Sequence replacements in a minibinder against a HicB-like antitoxin

The target was the HicB-like antitoxin of toxin-antitoxin system domain-containing protein from Saccharibacillus.

Target sequence: MPDFLEKGNKKDVYRYWALLDSTEEGVSVSFPDLPGCVTFGETDEEAHAEAREALEGFMYELETDGDPIPNPSLLETILKQADPGEAAIEVQVDMPVVREAMGS

Starting binder sequence: EILRFKDEDGYLYLVIASNKGITIIISRVPISGLESLVRKIKKNFKRLAKDQGEDVKERIEIILEALEELLEQAEKAEKKRKR

In silico complex, binder last:
Amino acid sequence: MPDFLEKGNKKDVYRYWALLDSTEEGVSVSFPDLPGCVTFGETDEEAHAEAREALEGFMYELETDGDPIPNPSLLETILKQADPGEAAIEVQVDMPVVREAMGS
Amino acid sequence: EILRFKDEDGYLYLVIASNKGITIIISRVPISGLESLVRKIKKNFKRLAKDQGEDVKERIEIILEALEELLEQAEKAEKKRKR
């Protein structure tokens, strides 16, 4: 099966693990590999949508500023950082769509 | 370097442009949930600060102090609601 090991630094797609923490107020979202990227949703469904939007904005800022983009950690590493009861989800963003939406 | 937030219907927006991969974006967070998110941000930044130069550590400290003030404001707002 072909893998894409020979190409790794394109700007088209990013994937990072997010940690979801359910509380009485709703669901908090954080990205351990991107410590400043956080958001919140009232339900799991909203938290997934908010996680995508937050990651889109964060990656757009990194690209626009020319900042280094951290490599995503493996799930096992993310789970070691998770508090009890937190769930991990993988969040993917498609940058051409993001740049068009924010590039006005 | 820009710390901005709006309080609309109990939601905050916070965008901080910072040095080399240190950026904070808080998208639509209710004030009642802010404490948990601030705690997560602090935890992650403390881990990040261990390997940073002094210039970056100073900027992280400024950001963390601003977050502390925000948390205090959120606590006062909760007390005023009195339920």

All structures and outcomes described here were computed, and none was measured in an experiment.

(1) The first mutant carried I41K and K43R in the binder's first helix, where I41 had rested against target V38 and K43 had formed a salt bridge with target D83. The pair was predicted to be very harmful, and the starting design remained the parent sequence. No reliable complex was obtained. Burying a lysine charge against valine was a plausible cause, although the replacements were not tested separately.

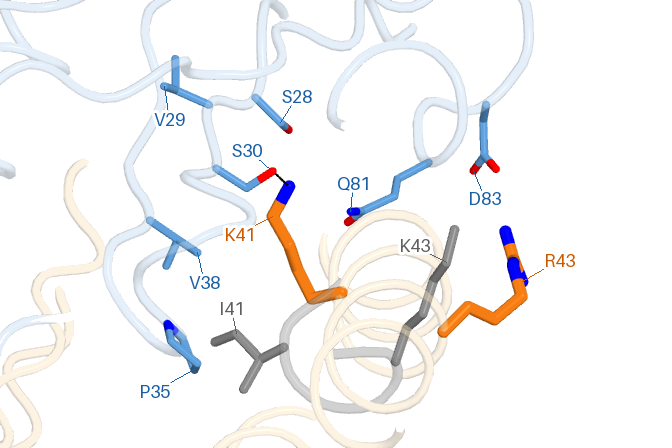
I41K and K43R, with old side chains in gray, new ones in orange, and target residues including P35, V38 and D83 in blue. Each close-up shows one of several predicted models, with close polar atoms joined by dashes; some don't hold up in repeat predictions, and the text doesn't count them.

(2) I24V and S27H were made in the binder's third strand. I24 had lain against target G36, while S27 had only grazed target V38, T39 and A54. This mutant was far superior by the score and became the parent sequence. V24 kept the G36 contact. H27 made a backbone-to-backbone hydrogen bond with target V38 and a backbone hydrogen bond to T39, packed against T39 and A54, and hydrogen-bonded to E50. Firmer strand pairing and a better-filled site probably contributed, though neither replacement was isolated.

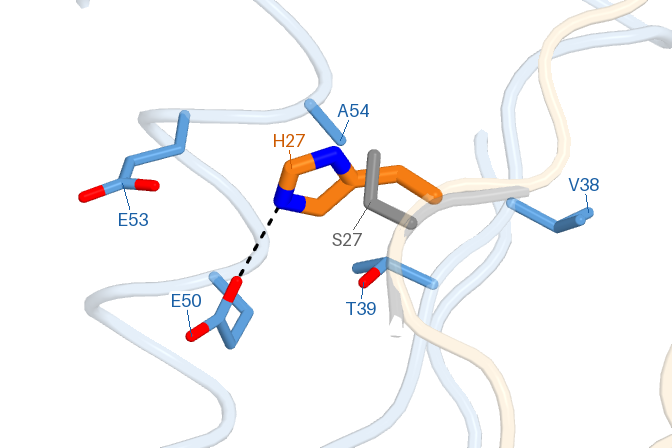
S27H beside target V38, T39, E50, E53 and A54.

(3) Q52E altered a binder loop residue that had no persistent contact with the target. It was predicted to be harmless but offered no advantage, so the parent sequence was kept. E52 likewise found no steady partner, which probably explained the indifference. Binder K40 gained a salt bridge with target D83 without evident benefit.

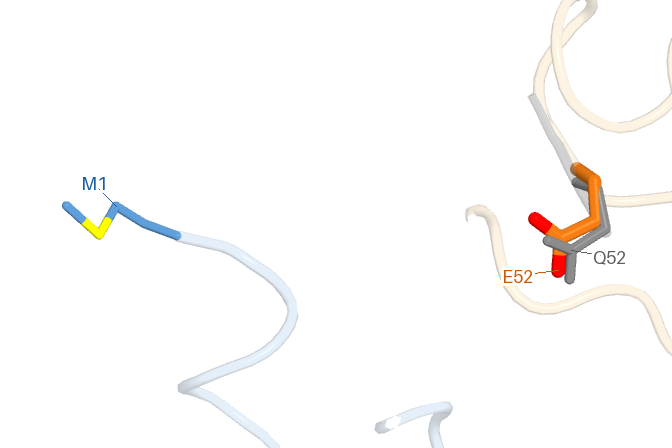
Q52E shown with target M1.

(4) L37Y replaced a first-helix leucine that had nestled against target S28, V38 and T39. By the score the mutant was inferior, and it was set aside. Y37 hydrogen-bonded to target S28 and contacted S28, V38 and F40. Binder K40 exchanged its salt bridge with target D21 for one with D83, and binder K43 lost a hydrogen bond to the target Q81 backbone. The larger ring may have displaced the helix, outweighing the added contacts.

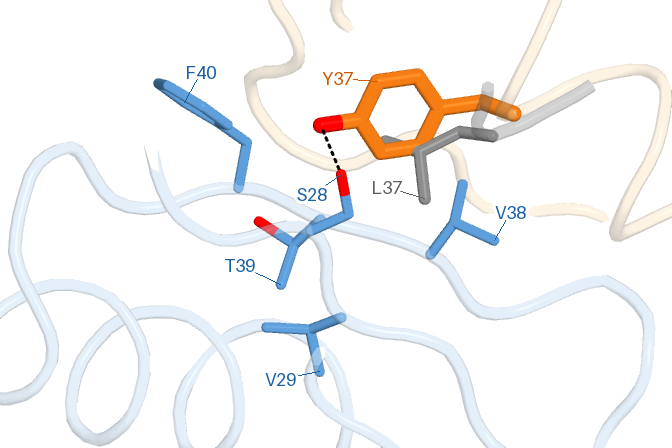
L37Y among target S28, V29, V38, T39 and F40.

(5) Y11L, in a binder loop, was combined with R28N in the third strand. Y11 had hydrogen-bonded to target E42, and R28 had formed a salt bridge with target E46. The combination was predicted to be harmful and was not retained. L11 had no lasting contact, N28 only brushed target F40 and E50, and binder H27 lost its packing against T39 and its hydrogen bond to E50. These losses apparently outweighed new contacts with target S28.

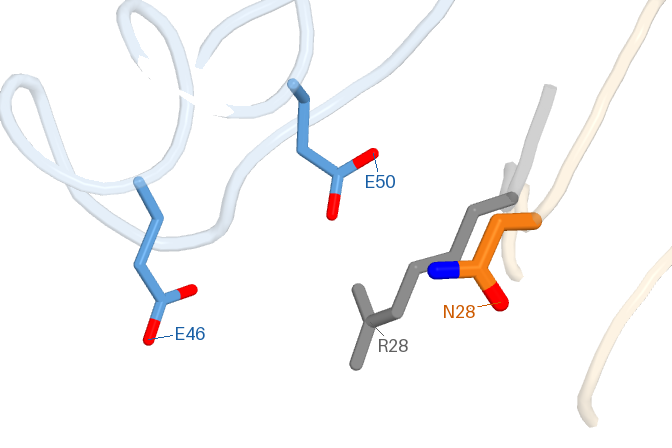
R28N with target E46 and E50.

(6) This mutant combined T23N and I26M in the third strand, L48W in the first helix and Q52K in a loop. T23, I26 and L48 had contacted target F58, V38 and P35, respectively, while Q52 had no regular partner. It was inferior by the score, leaving the parent sequence unchanged. M26 and W48 kept the old partners, and N23 hydrogen-bonded to target D67 instead of contacting F58. Binder I25 and H27 both lost their backbone hydrogen bonds with target V38, suggesting that the strand pairing had loosened.

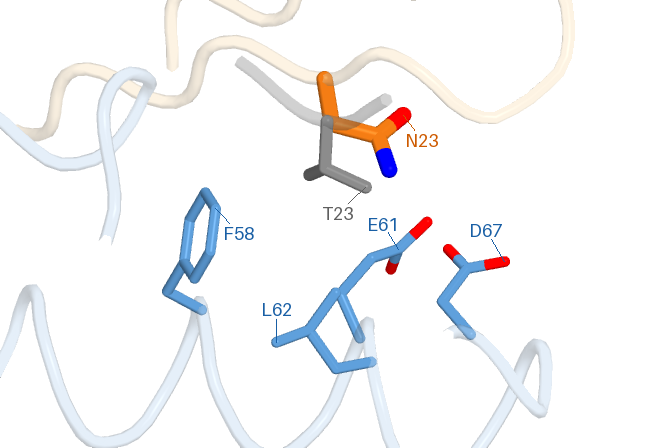
T23N near target F58, E61, L62 and D67.

(7) I25F and P30V in the third strand accompanied R47S and L48F in the first helix. I25 had paired with the backbone of target G36 and V38 and contacted F58 and E61. P30 had leaned on target F40, R47 had hydrogen-bonded to target Q81 and the P32 backbone, and L48 had covered target P35. The set was predicted to be strongly harmful and was dropped. F25 kept the pairing and also reached target A54 and G57, and V30 still met F40. However, S47 lost the arginine's contacts and F48 scarcely reached P35, so a weaker hold by the helix was a possible explanation.

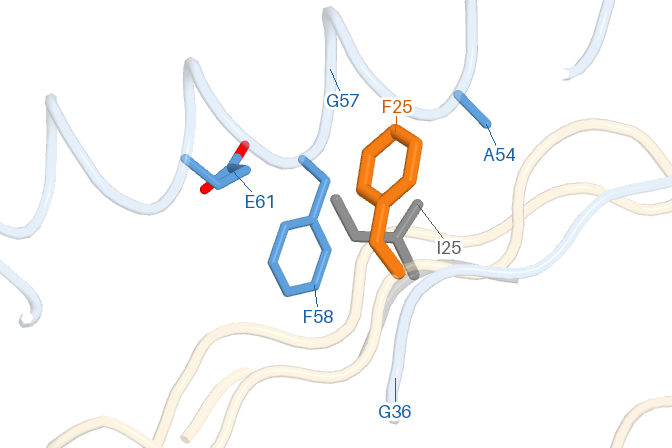
I25F with target G36, A54, G57, F58 and E61.

(8) R4L replaced a binder loop arginine that had formed a salt bridge with target E61. The mutant was far inferior by the score and was not carried forward. It could not be placed on the target with confidence. Leucine cannot pair with a carboxylate, so the lost charge interaction may have mattered, although an effect on the binder's own fold was also possible.

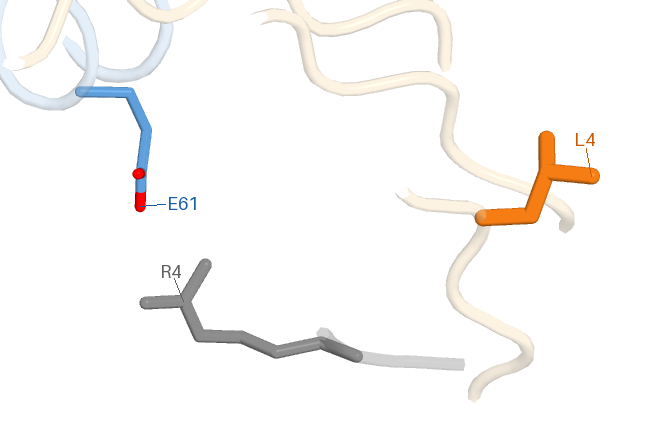
R4L, overlaid on the parent's pose, with target E61.

(9) F45K changed a first-helix phenylalanine that had lain over target P35 and G36. This replacement was predicted to be highly harmful, and F45 was kept. No dependable binding arrangement emerged. Proline and glycine present a shallow, largely nonpolar surface, which probably suited an aromatic ring much better than a flexible, charged side chain.

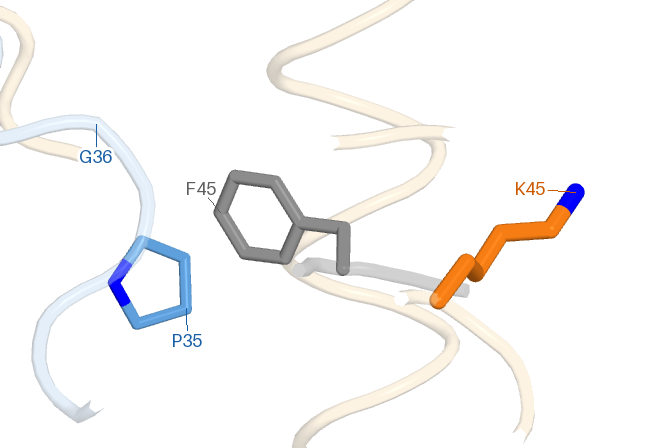
F45K beside target P35 and G36.

(10) V29P in the third strand was paired with F45I in the first helix. V29 had contacted target T39, and F45 had contacted target P35 and G36. The parent sequence was retained, as the mutant was far inferior by the score. Its position on the target was uncertain. Proline lacks an amide hydrogen and may have distorted the strand, while isoleucine may have covered the target loop less fully.

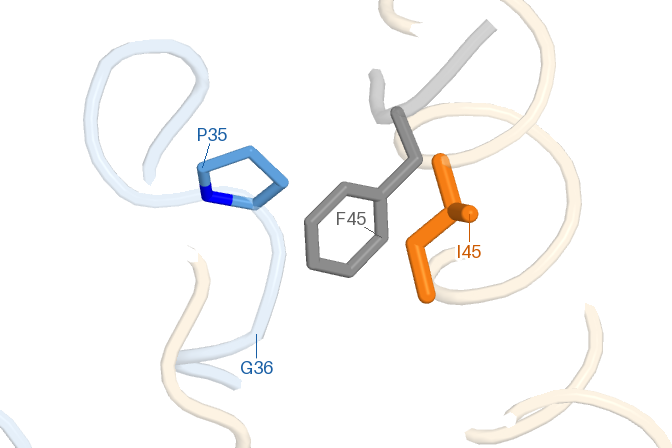
F45I with target P35 and G36.

(11) F45I was next combined with R4H in a loop, S18G in the second strand and V24I in the third. R4 had paired with target E61, S18 had no steady partner, V24 had touched target G36, and F45 had spanned P35 and G36. Together the replacements were predicted to be harmful, and none was adopted. H4 lost the salt bridge and I45 reached only P35, whereas I24 still met G36 and G18 made a backbone hydrogen bond to target D65. The losses at positions 4 and 45 could explain the decline. Because a complex was still modelled with I45, V29P had probably contributed to the preceding result.

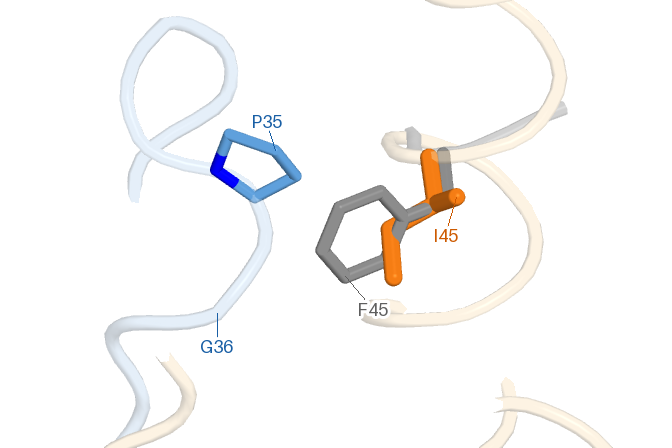
F45I next to target P35 and G36.

(12) R28N in the third strand was joined by S32R, K40R and L48Y in the first helix. R28 had paired with target E46, S32 had skimmed target E25, and L48 had rested on target P35. K40 had contacted target D21 and S30 and formed salt bridges with D21 and E86. The mutant was inferior by the score and was discarded. N28 hydrogen-bonded to target E50, R32 paired with target E42, R40 bridged to target D21, D83 and E86, and Y48 stayed on P35. Binder K43 and R47, however, lost their hydrogen bonds to the target backbone at Q81 and P32, which may have been worth more than the added salt bridges.

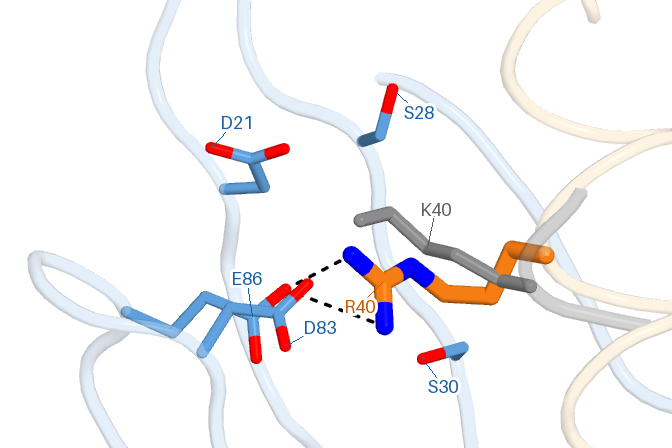
K40R among target D21, S28, S30, D83 and E86.

(13) I25P and L37I affected the third strand and first helix. I25 had paired with the backbone of target G36 and V38 and contacted F58 and E61, while L37 had sat against target S28, V38 and T39. The pair was predicted to be severely harmful and was not kept. No credible complex was modelled. Proline cannot donate a backbone hydrogen bond and could have broken the strand pairing, though the β-branched isoleucine may also have fitted the helix poorly.

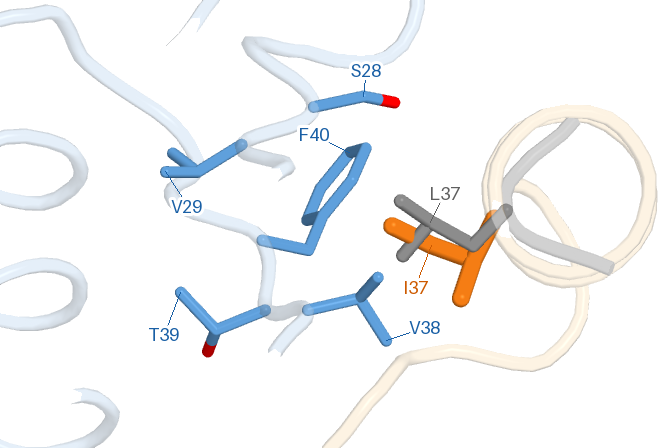
L37I with target S28, V29, V38, T39 and F40.

(14) This mutant carried T23H and V29L in the third strand, F45Y in the first helix and Q52I in a loop. T23 had contacted target F58, V29 target T39, and F45 target P35 and G36, whereas Q52 had no stable contact. By the score it was far inferior, so the parent sequence stood. Its placement was too uncertain for contacts to explain the result, although crowding by larger side chains was conceivable.

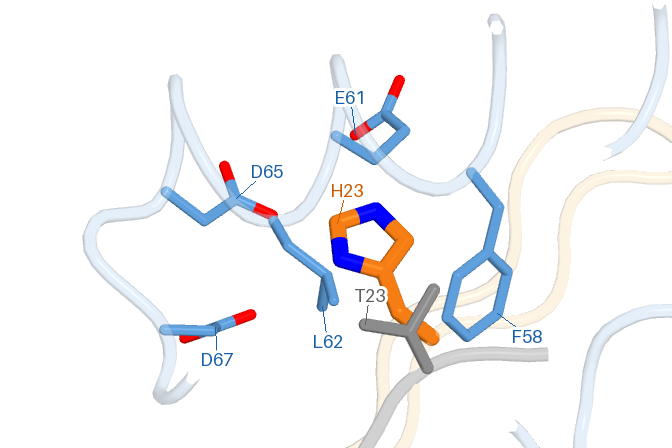
T23H, overlaid on the parent's pose, with target F58, E61, L62, D65 and D67.

(15) I25L changed the third-strand residue that had paired with the backbone of target G36 and V38 and leaned on F58 and E61. It was predicted to be helpful, and the mutant became the parent sequence. L25 preserved the backbone hydrogen bonds and packed against target G57 and F58. Leucine branches farther from the backbone than isoleucine, which may have let it settle into the space beside the glycine of the target helix.

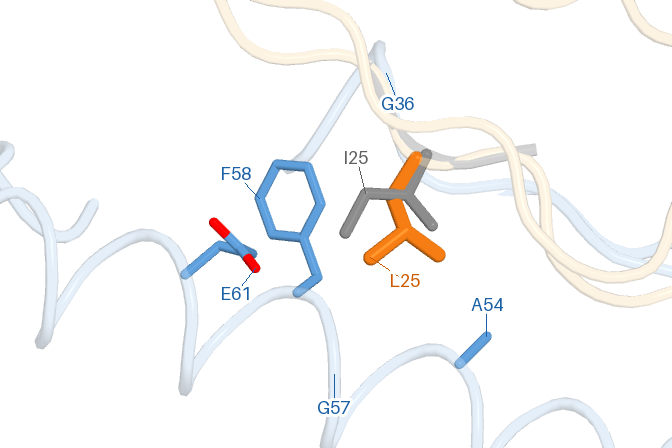
I25L beside target G36, A54, G57, F58 and E61.

(16) The loop replacements Y11P and Q52E were combined with R28M in the third strand and K40R in the first helix. Y11 had hydrogen-bonded to target E42, Q52 had lacked a partner, and R28 in this parent had only grazed target T39, F40 and E50. K40 had contacted target S30 and paired with D21 and E86. The mutant was superior by the score, and all four replacements passed into the parent sequence. R40 kept S30 and formed salt bridges with target D83 and E86, and E52 lay against target P2 and F4. P11 had no steady contact, and M28 remained marginal. The new contacts may have helped, but Q52E alone had been neutral and K40R had appeared in an inferior mutant, so neither could be credited individually.

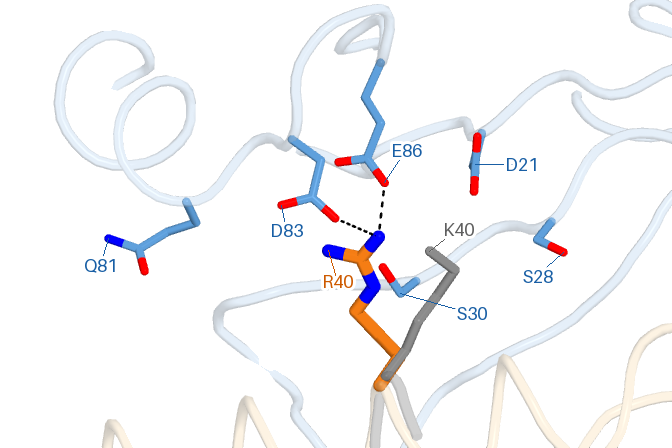
K40R with target D21, S28, S30, Q81, D83 and E86.

(17) M28R restored arginine at the third-strand position where methionine had lightly touched target T39, F40 and E50. The reversion was predicted to be harmful, and M28 was retained. R28 formed a salt bridge with target E50, so the contacts alone did not explain the decline. The cost of desolvating the charges, or competition with binder H27 for E50, may have offset the gain. This comparison suggested that R28M had contributed to the preceding improvement.

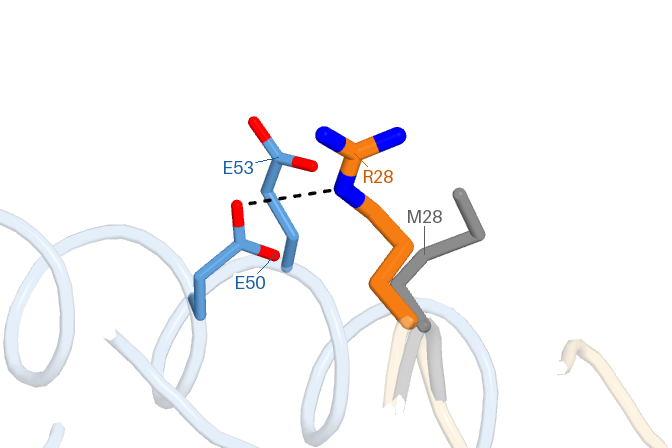
M28R near target E50 and E53.

The best design overall was mutant 16, which carried Y11P, I24V, I25L, S27H, R28M, K40R and Q52E. It was far superior to the starting design by the score, and its interface was predicted with confidence.

Final binder sequence: EILRFKDEDGPLYLVIASNKGITVLIHMVPISGLESLVRRIKKNFKRLAKDEGEDVKERIEIILEALEELLEQAEKAEKKRKR

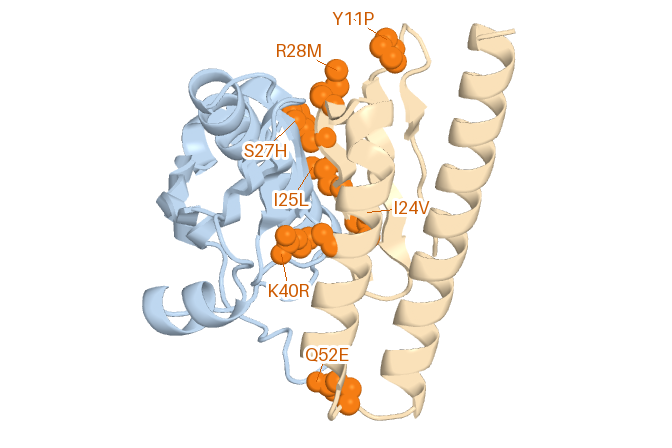
The whole final complex, with the target in pale blue, the binder in pale orange and side chains that differ from the start as orange spheres.

The predictions favored a binder whose third strand paired with the backbone of target G36 and V38 through positions 25 and 27. Leucine was preferred at 25, against target A54, G57 and F58, and the best designs had histidine at 27, reaching target T39, E50 and A54. Compact residues at 23, 24, 26, 29 and 30 completed the strand's packing, and methionine was preferred to arginine at 28.

Along the binder helix, the favored pattern was nonpolar L37 and I41 against target V38, with F45 and L48 over the target loop at P35. Basic residues at 40 and 43 faced the acidic patch of target D83 and E86, and R47 hydrogen-bonded to target P32 and Q81. Arginine was also preferred at binder position 4, although its salt bridge with target E61 was not among the final contacts. The predictions disfavored L4, Y37 and K45 individually, as well as combinations that put proline at 25 or 29 or lysine at 41. Extra side-chain contacts were not favored when they came at the expense of hydrogen bonds to the target backbone.